Side-chain choices in a minibinder for a polymer-forming cytoskeletal protein

The target, a polymer-forming cytoskeletal protein from an Acidobacteriota bacterium: MKLRLRTADQVLGFLDKGTNVTGELEFTGTLRIDGNFHGSISTGDMLIIGEHALVHADIKVGEIEIHGQIFGRVEAKRRLEISASGRVRGDICTPVLLVNAGAVLDGRIEMAGDASQDITVATPPIAEQQNSRREEN

The starting binder, 64 residues long: SPNYDPKEARVRVPFVNKKGEKVTLTFKLPVKFQSPKGEEVELTLENVKEGYEILERLLKEEFQ

Modelled complex:
């Protein structure tokens, strides 16, 4: 019997561990990725990156919850959360960022969106100062 | 066609999860799928009519 509800445990899991997909994916609803993905992912809704997932992609979502590894740019229009197991290398753009203790974020952070001023950081953001990528050169 | 559109270079793969909720995945072509068993499908604009049902079957096997 479940004593607590978690979004990652109750949503459609996509791509079992060891499966690879390359492409440009759009979806509606809530989707969890548990395998390997390359390309781009977009939704107005919610994406969950499972602990075993390895994602090399440009990601544009409404909300995202990251328990696995992402290489690429992540834009979350409402909220981006990195769990303790989450690892992100690349640029992040979101109005709300939560970084749990143990998470790794290595890249540039832009706190932007329609609801600017709603910035909440659960742990100190230590990755921003070291690995910025600049477009101007 | 509701499941693919060659002029738009997209395929749509609808699913119903264990709770009865509908999820539709839309892929812009090309899309490549490789299972852990080594099964491989690549859908392109040129082969989507022949390959769609194979991709749909393989993707549905990946949903729990």
């Amino acid at each position: 019997m479940k004593l607590r509800l978690r979004t990652a445990d109750q949503v459609l899991g996509f791509l079992d561990k060891g499966t690879n997909v390359t492409g440009e994916l759009e979806f509606t609803g809530t989707l969890r990725i548990d395998g390997n993905f390359h390309g781009s992912i977009s939704t107005g809704d919610m994406l969950i990156i499972g602990e075993h997932a390895l994602v090399h992609a440009d990601i544009k979502v409404g909300e995202i919850e990251i328990h696995g590894q992402i290489f690429g740019r992540v834009e979350a229009k409402r909220r981006l959360e990195i769990s303790a197991s989450g690892r992100v290398r690349g640029d992040i753009c979101t109005p709300v960022l939560l970084v749990n203790a143990g998470a790794v974020l290595d890249g540039r952070i832009e706190m932007a969106g329609d609801a600017s001023q709603d910035i909440t950081v659960a742990t100190p953001p230590i990755a921003e100062q070291q690995n910025s990528r600049r477009e101007e050169n | 066609s509701p499941n693919y559109d060659p002029k738009e270079a997209r395929v749509r793969v609808p699913f119903v999860n264990k709770k009865g909720e509908k999820v539709t995945l839309t892929f812009k072509l090309p899309v490549k799928f490789q299972s852990p068993k080594g099964e491989e499908v690549e859908l392109t604009l040129e082969n989507v009519k022949e390959g769609y049902e194979i991709l749909e079957r393989l993707l549905k096997e990946e949903f729990q």

The site ran along the target's strand residues Asn20 to Thr28 and the loop before them. The binder's second and third strands made backbone hydrogen bonds with target Asn20, Thr22, Glu24 and Glu26. Hydrophobic binder side chains covered target Leu12, Phe14, Val21, Leu25 and Leu31, and the binder's C-terminal tail lay beside Asp16 and Thr19 of the target loop.

Every structure, gain, loss and tie described here was computed, not measured. Each trial started from the best design so far.

1. Predicted affinity improved after E62Q. In the binder's tail, Glu62 had hydrogen-bonded to target Thr19 and the backbone of Asp16, but had also put its negative charge near that aspartate's. Glutamine kept both bonds and packed against target Phe14 and Asp16. A neutral amide of the same length probably relieved the repulsion, and it was carried forward.

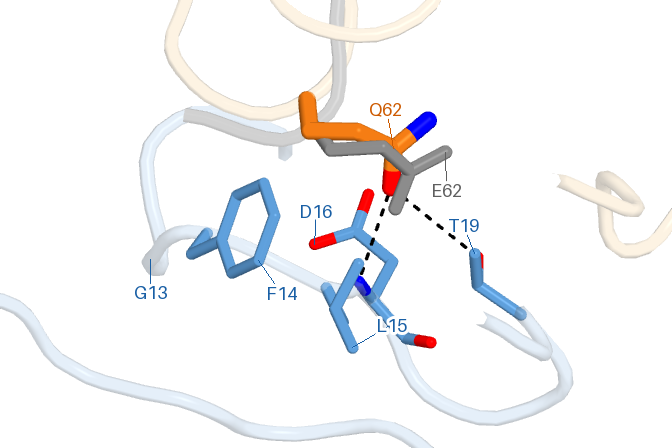
E62Q, with the old binder laid onto the new pose, the old side chain in gray, the new in orange, and target residues including Phe14, Asp16 and Thr19 in blue. The close-ups each come from a single predicted structure, whose polar contacts are dashed; some don't hold up in repeat predictions, and the text doesn't count them.

2. With K18T and F27L, the complex was predicted to form far less readily. Binder Lys18, in a loop, had made no lasting target contact, whereas Phe27, on the second strand, had rested on target Phe14, Val21 and Leu25. The variant could not be placed reliably and was dropped. Loss of the ring was a plausible cause, but the two substitutions were not separated.

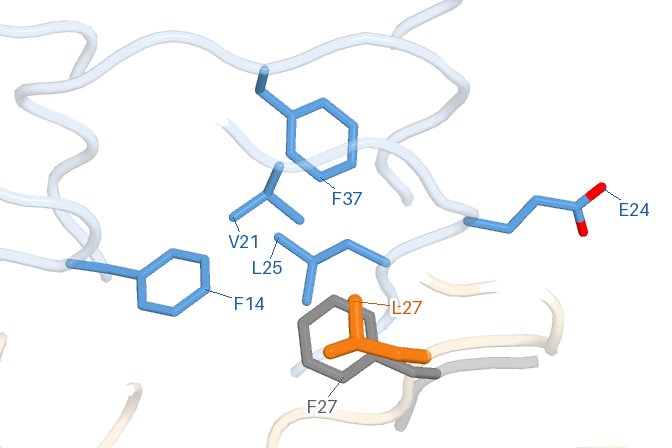
F27L among target Phe14, Val21 and Leu25.

3. F27I alone was expected to weaken binding greatly, and again no dependable bound structure emerged. Isoleucine is hydrophobic but smaller and branched near the backbone, so it probably could not fill the ring's place against target Phe14, Val21 and Leu25. The binder kept Phe27.

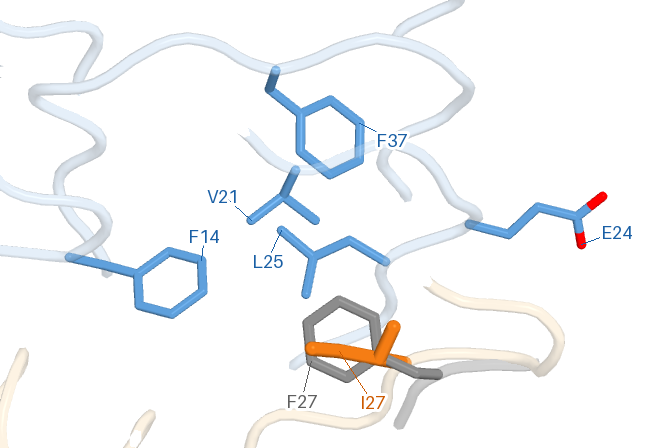
F27I among target Phe14, Val21 and Leu25.

4. Computed affinity after R10L and V31S fell sharply, leaving the binding arrangement uncertain. Arg10, on the binder's first strand, had formed a salt bridge with target Glu26, while Val31, on the third, had only grazed target Val21 and Thr22. Removing the charge or losing a good strand-forming residue could each have contributed. Neither substitution was kept.

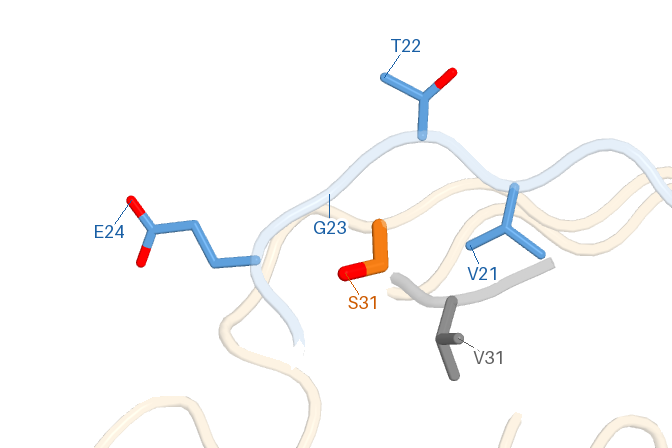
V31S beside target Val21, Thr22, Gly23 and Glu24.

5. Upon Q62N, the modelled complex formed less readily. Asparagine made a backbone-to-backbone bond with target Asp16 and touched Thr19, but lacked glutamine's hydrogen bond to Thr19 and its packing on Phe14 and Asp16. Binder Phe27 also lost contact with target Val21. One methylene less seemed to leave the amide short of reach, and Gln62 stayed.

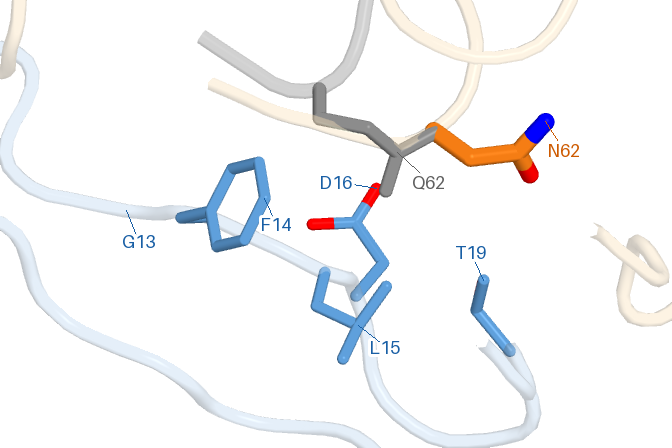
Q62N near target Phe14, Asp16 and Thr19.

6. The prediction for F15L was stronger binding. Neither residue at this first-strand position touched the target consistently in this comparison, and binder Phe27 lost its packing on target Val21, so the contacts did not explain the gain. Leu15 joined Gln62 in the best design so far.

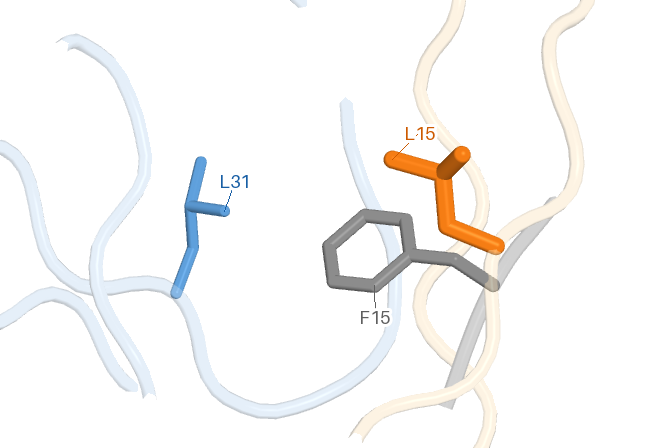
F15L with target Leu31.

7. Predicted affinity after L25F and Q62H was greatly reduced. On the second strand, binder Leu25 had reached target Phe14, Leu25, Phe27 and Leu31; phenylalanine reached only target Leu25 and Leu31. In the tail, histidine hydrogen-bonded to target Asp16 instead of Thr19 and packed against both. The larger ring at position 25 may have fitted poorly, though either substitution could have been responsible. Both were discarded.

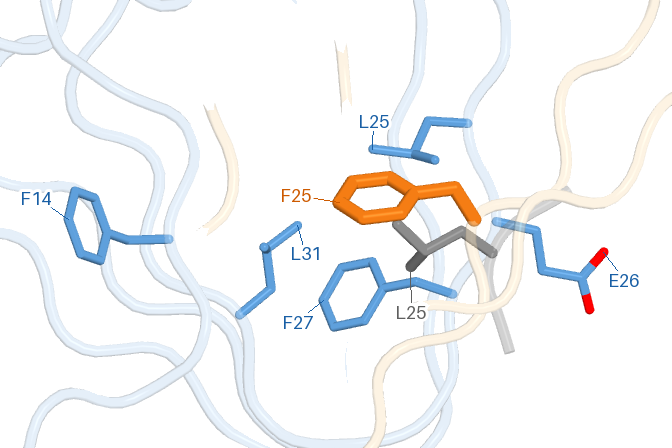
L25F against target Phe14, Leu25, Phe27 and Leu31.

8. With P14N, the complex was expected to form about as readily. Neither proline nor asparagine at this first-strand position held a target contact. Elsewhere, binder Glu21 and Phe63 gained packing on target Leu12, and binder Val23 on target Phe27, without clear benefit. Pro14 remained.

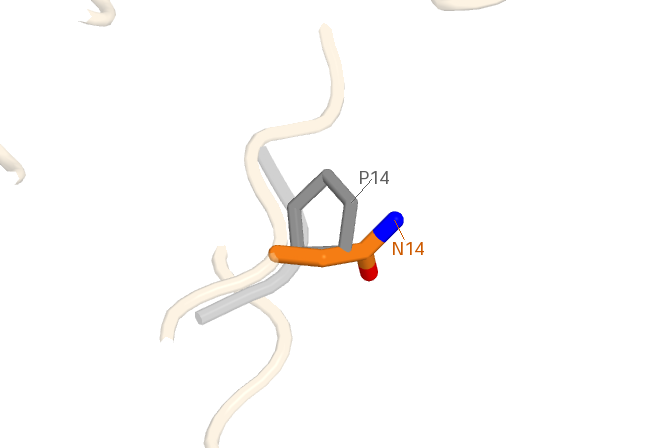
P14N, with no target residue close enough to draw.

9. Q62R and Q64H together were predicted to leave binding about unchanged. Binder Arg62 exchanged the hydrogen bond to target Thr19 for a salt bridge with Asp16 and a backbone bond with Leu15. Binder His64 made a backbone bond with target Gly13, where Gln64 had made no regular contact. Some packing was gained elsewhere, but binder Thr24 lost its backbone bond to target Thr28, and binder Leu25 left target Phe27 and Leu31. Gains and losses apparently cancelled, and the pair was not adopted.

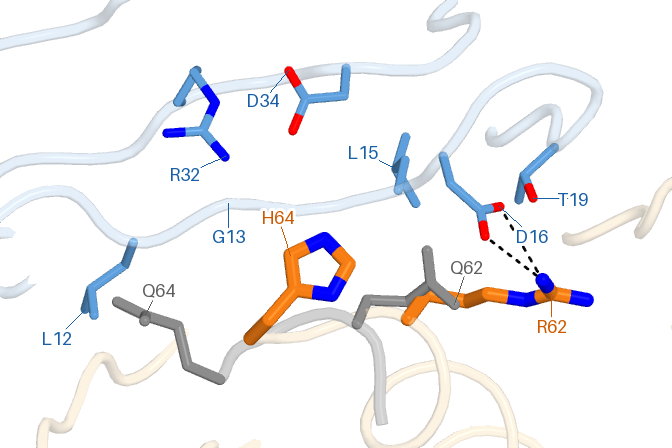
Q62R and Q64H near target Gly13, Leu15, Asp16 and Thr19.

10. Modelled affinity after L59V was essentially unchanged. From the binder's helix, valine packed on target Phe14 as leucine had, suggesting that this contact tolerated a smaller hydrophobic residue. Leu59 was retained.

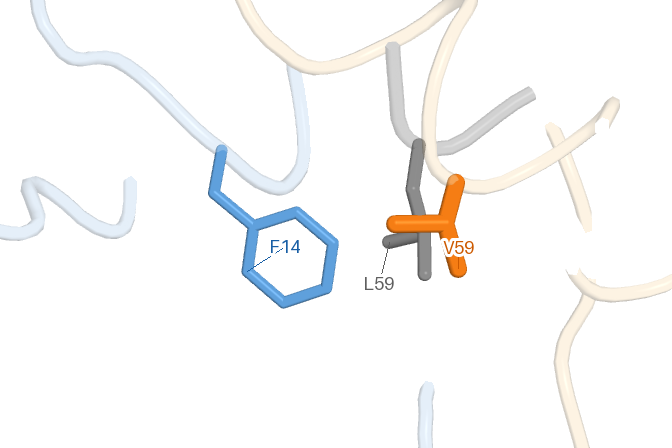
L59V beside target Phe14.

11. Upon Q34E, the computed complex formed about as readily. This third-strand residue kept its backbone pairing with target Asn20 but lost a further hydrogen bond to it. That extra bond apparently added little, and Gln34 stayed.

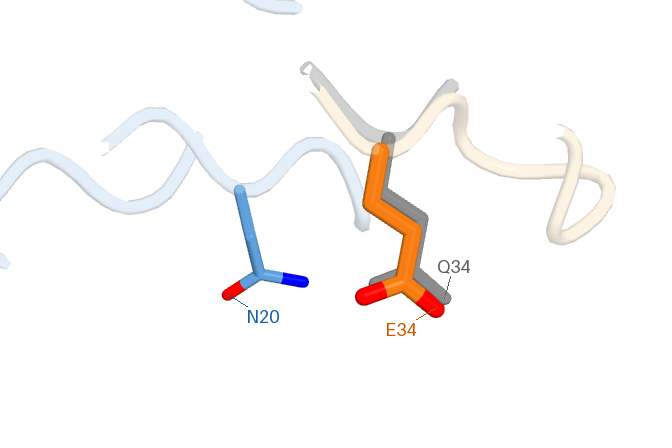
Q34E beside target Asn20.

12. V48I was predicted to strengthen binding. This position in the binder's helix had no persistent target contact before or after, so the interface offered no explanation. The extra carbon may have improved packing within the binder. Ile48 was carried forward.

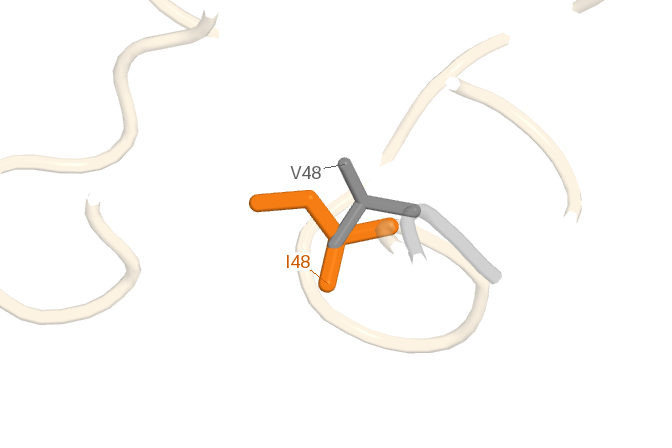
V48I, with no target residue near enough to be shown.

13. Expected affinity after S35N stayed about level. Both residues, at the end of the binder's third strand, only brushed target Gly18 and Thr19. A new contact between binder Phe33 and target Leu15 brought no evident advantage, and Ser35 remained.

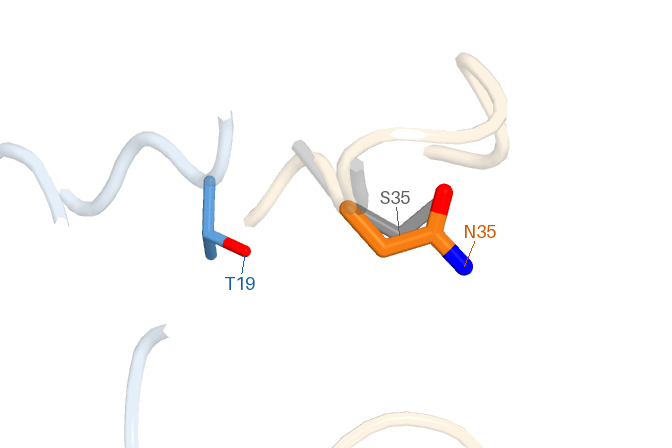
S35N near target Thr19.

14. With F27N and Q34L, the complex was predicted to form far less readily, and no reliable pose was found. Binder Phe27 had packed on target Leu25, and Gln34 had hydrogen-bonded to target Asn20. Given trial 3, a small polar residue in place of the ring was the likelier cause, although Q34L was not tested alone. Both were rejected.

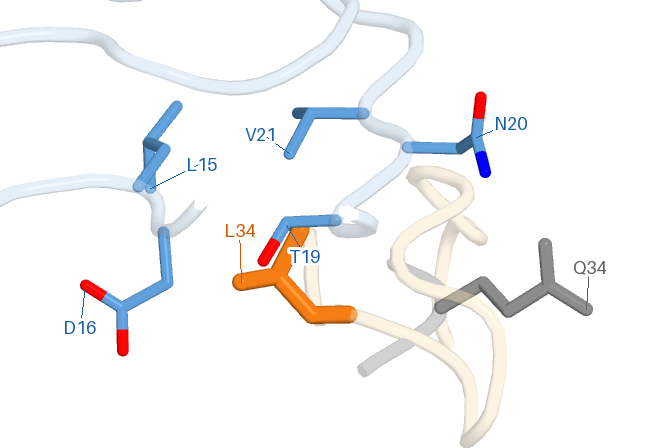
Q34L, with the variant laid onto the earlier design's pose, near target Thr19, Asn20 and Val21.

15. The prediction for L43V with F63S was tighter binding. Position 43, on the binder's fourth strand, had no stable target contact in either form. In the tail, Phe63 had lain against target Leu12 and Gly13, whereas serine hydrogen-bonded to target Asp16 through both backbone and side chain. Binder Val23 and Gln62 gained packing on target Phe14, while binder Pro36 lost contact with target Thr19. A hydroxyl suits a nearby aspartate and may have helped, but the credit could not be divided. Both substitutions entered the best design so far.

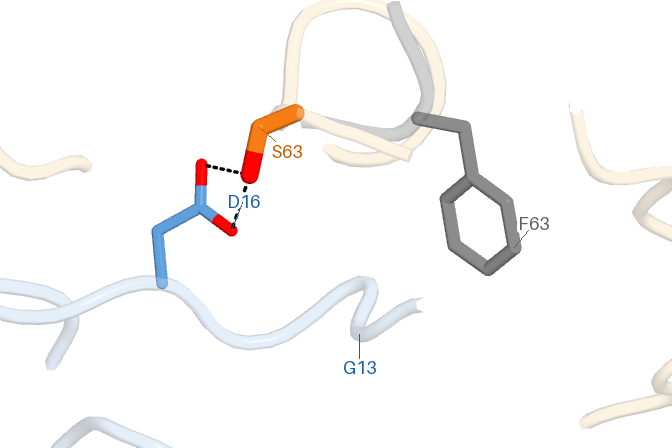
F63S, with the old binder laid onto the new pose, beside target Gly13 and Asp16.

16. Computed affinity after V31L was much the same. On the binder's third strand, valine had skimmed target Val21 and Thr22, and leucine skimmed Thr22 and Gly23. Binder Phe27 regained contact with target Val21. There seemed to be room for a larger side chain but little use for it, so Val31 stayed.

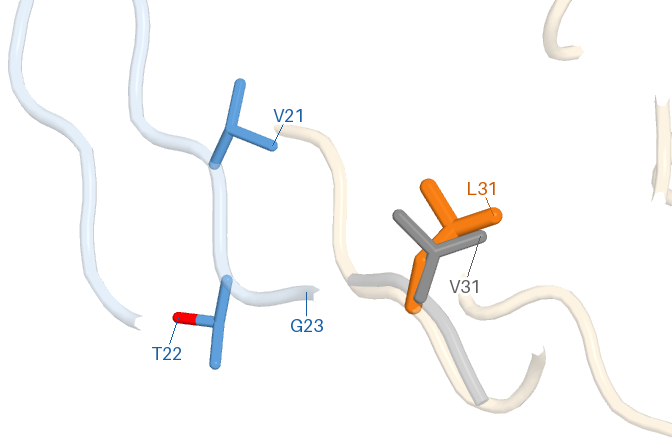
V31L alongside target Val21, Thr22 and Gly23.

17. Upon P36V, the modelled complex formed less readily. Proline, in the loop after the binder's third strand, had packed on target Gly18; valine made only glancing contacts from Asp16 to Thr19. Binder Gln62 also lost its hydrogen bond to target Thr19. Proline's rigid ring probably sat better against the backbone that glycine leaves exposed, and it was retained.

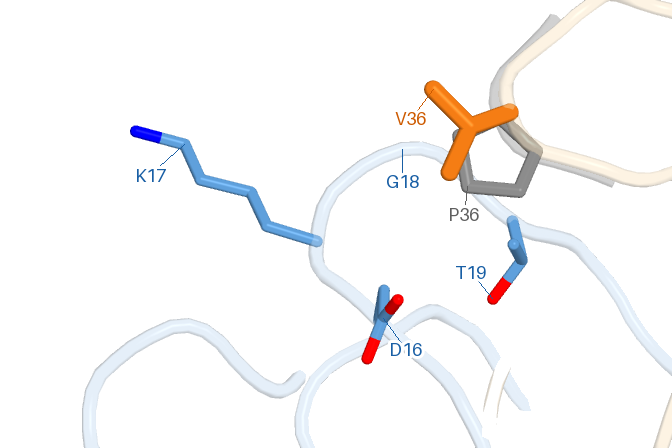
P36V facing target Asp16, Lys17, Gly18 and Thr19.

18. Q64H, this time alone, was expected to leave binding about the same. Histidine packed on target Phe14, where the binder's terminal glutamine had only lightly met Leu12 and Phe14. A contact at a presumably mobile chain end seemed worth little, and Gln64 remained.

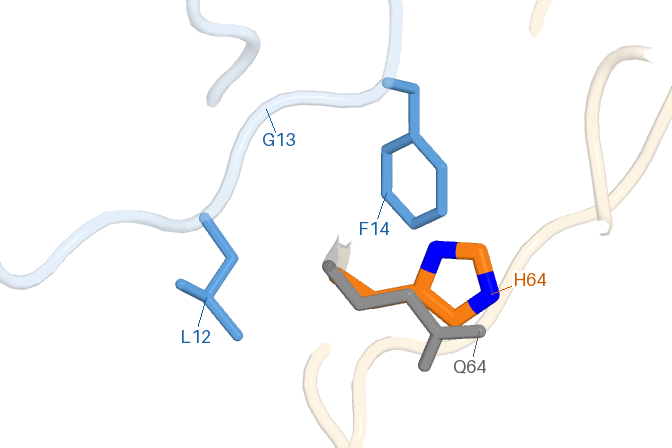
Q64H near target Leu12, Gly13 and Phe14.

19. Predicted affinity after T26S was reduced. Both residues, on the binder's second strand, paired with and packed against target Glu26, so the direct contacts did not explain the drop. Binder Val23 lost target Leu31, while binder Pro36 regained target Thr19. Threonine's branching favors strand geometry and may have steadied the pairing. Thr26 was kept.

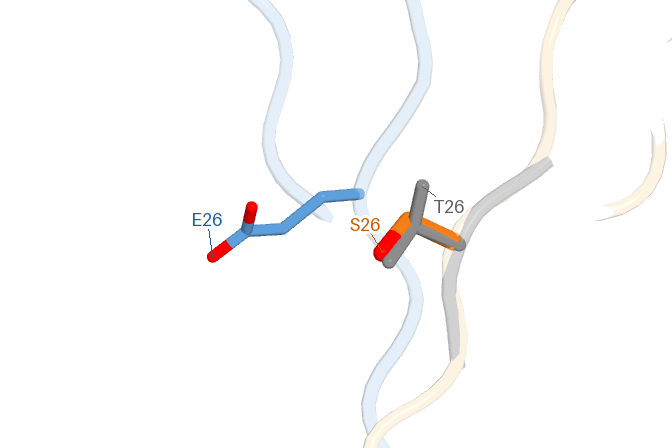
T26S beside target Glu26.

The best design overall came from trial 15 and carried F15L, L43V, V48I, E62Q and F63S. It ranked far above the start in predicted binding, and its interface was modelled with confidence.

Its sequence: SPNYDPKEARVRVPLVNKKGEKVTLTFKLPVKFQSPKGEEVEVTLENIKEGYEILERLLKEQSQ

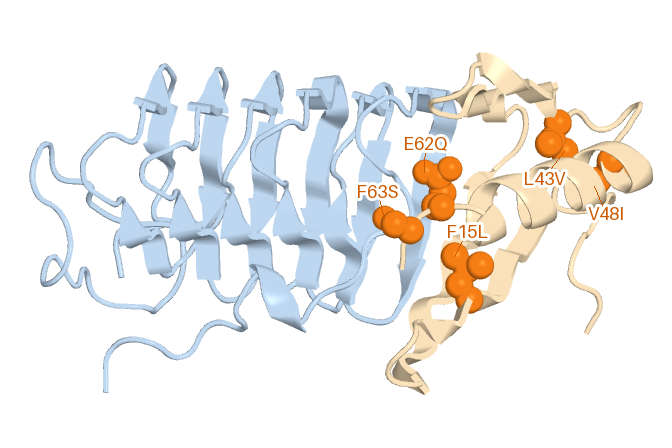
The whole final complex, with the target in pale blue, the binder in pale orange and the side chains that differ from the start as orange spheres.

Against this target, the predictions favored a binder built on strand pairing, with binder Thr24, Thr26, Lys28, Lys32 and Gln34 bonded to the backbones of target Thr28, Glu26, Glu24, Thr22 and Asn20, respectively. Threonine was preferred to serine at binder position 26, and proline to valine at 36. Binder Arg10 added a salt bridge to target Glu26, though its value was never isolated.

Beside that pairing, the favored design held hydrophobic residues at binder positions 15, 23, 25, 27 and 33, with Leu15 finally resting on target Phe14. Every variant lacking binder Phe27 fared far worse, as did the double substitution that put phenylalanine at 25, so those were changes to avoid. Away from the interface, isoleucine was preferred to valine at binder position 48.

Near target Asp16 and Thr19, the predictions favored hydrogen-bond donors in the binder's tail: glutamine at 62, rather than acidic glutamate or shorter asparagine, and serine at 63, tested only together with Val43. Extra contacts alone did not reliably raise predicted affinity.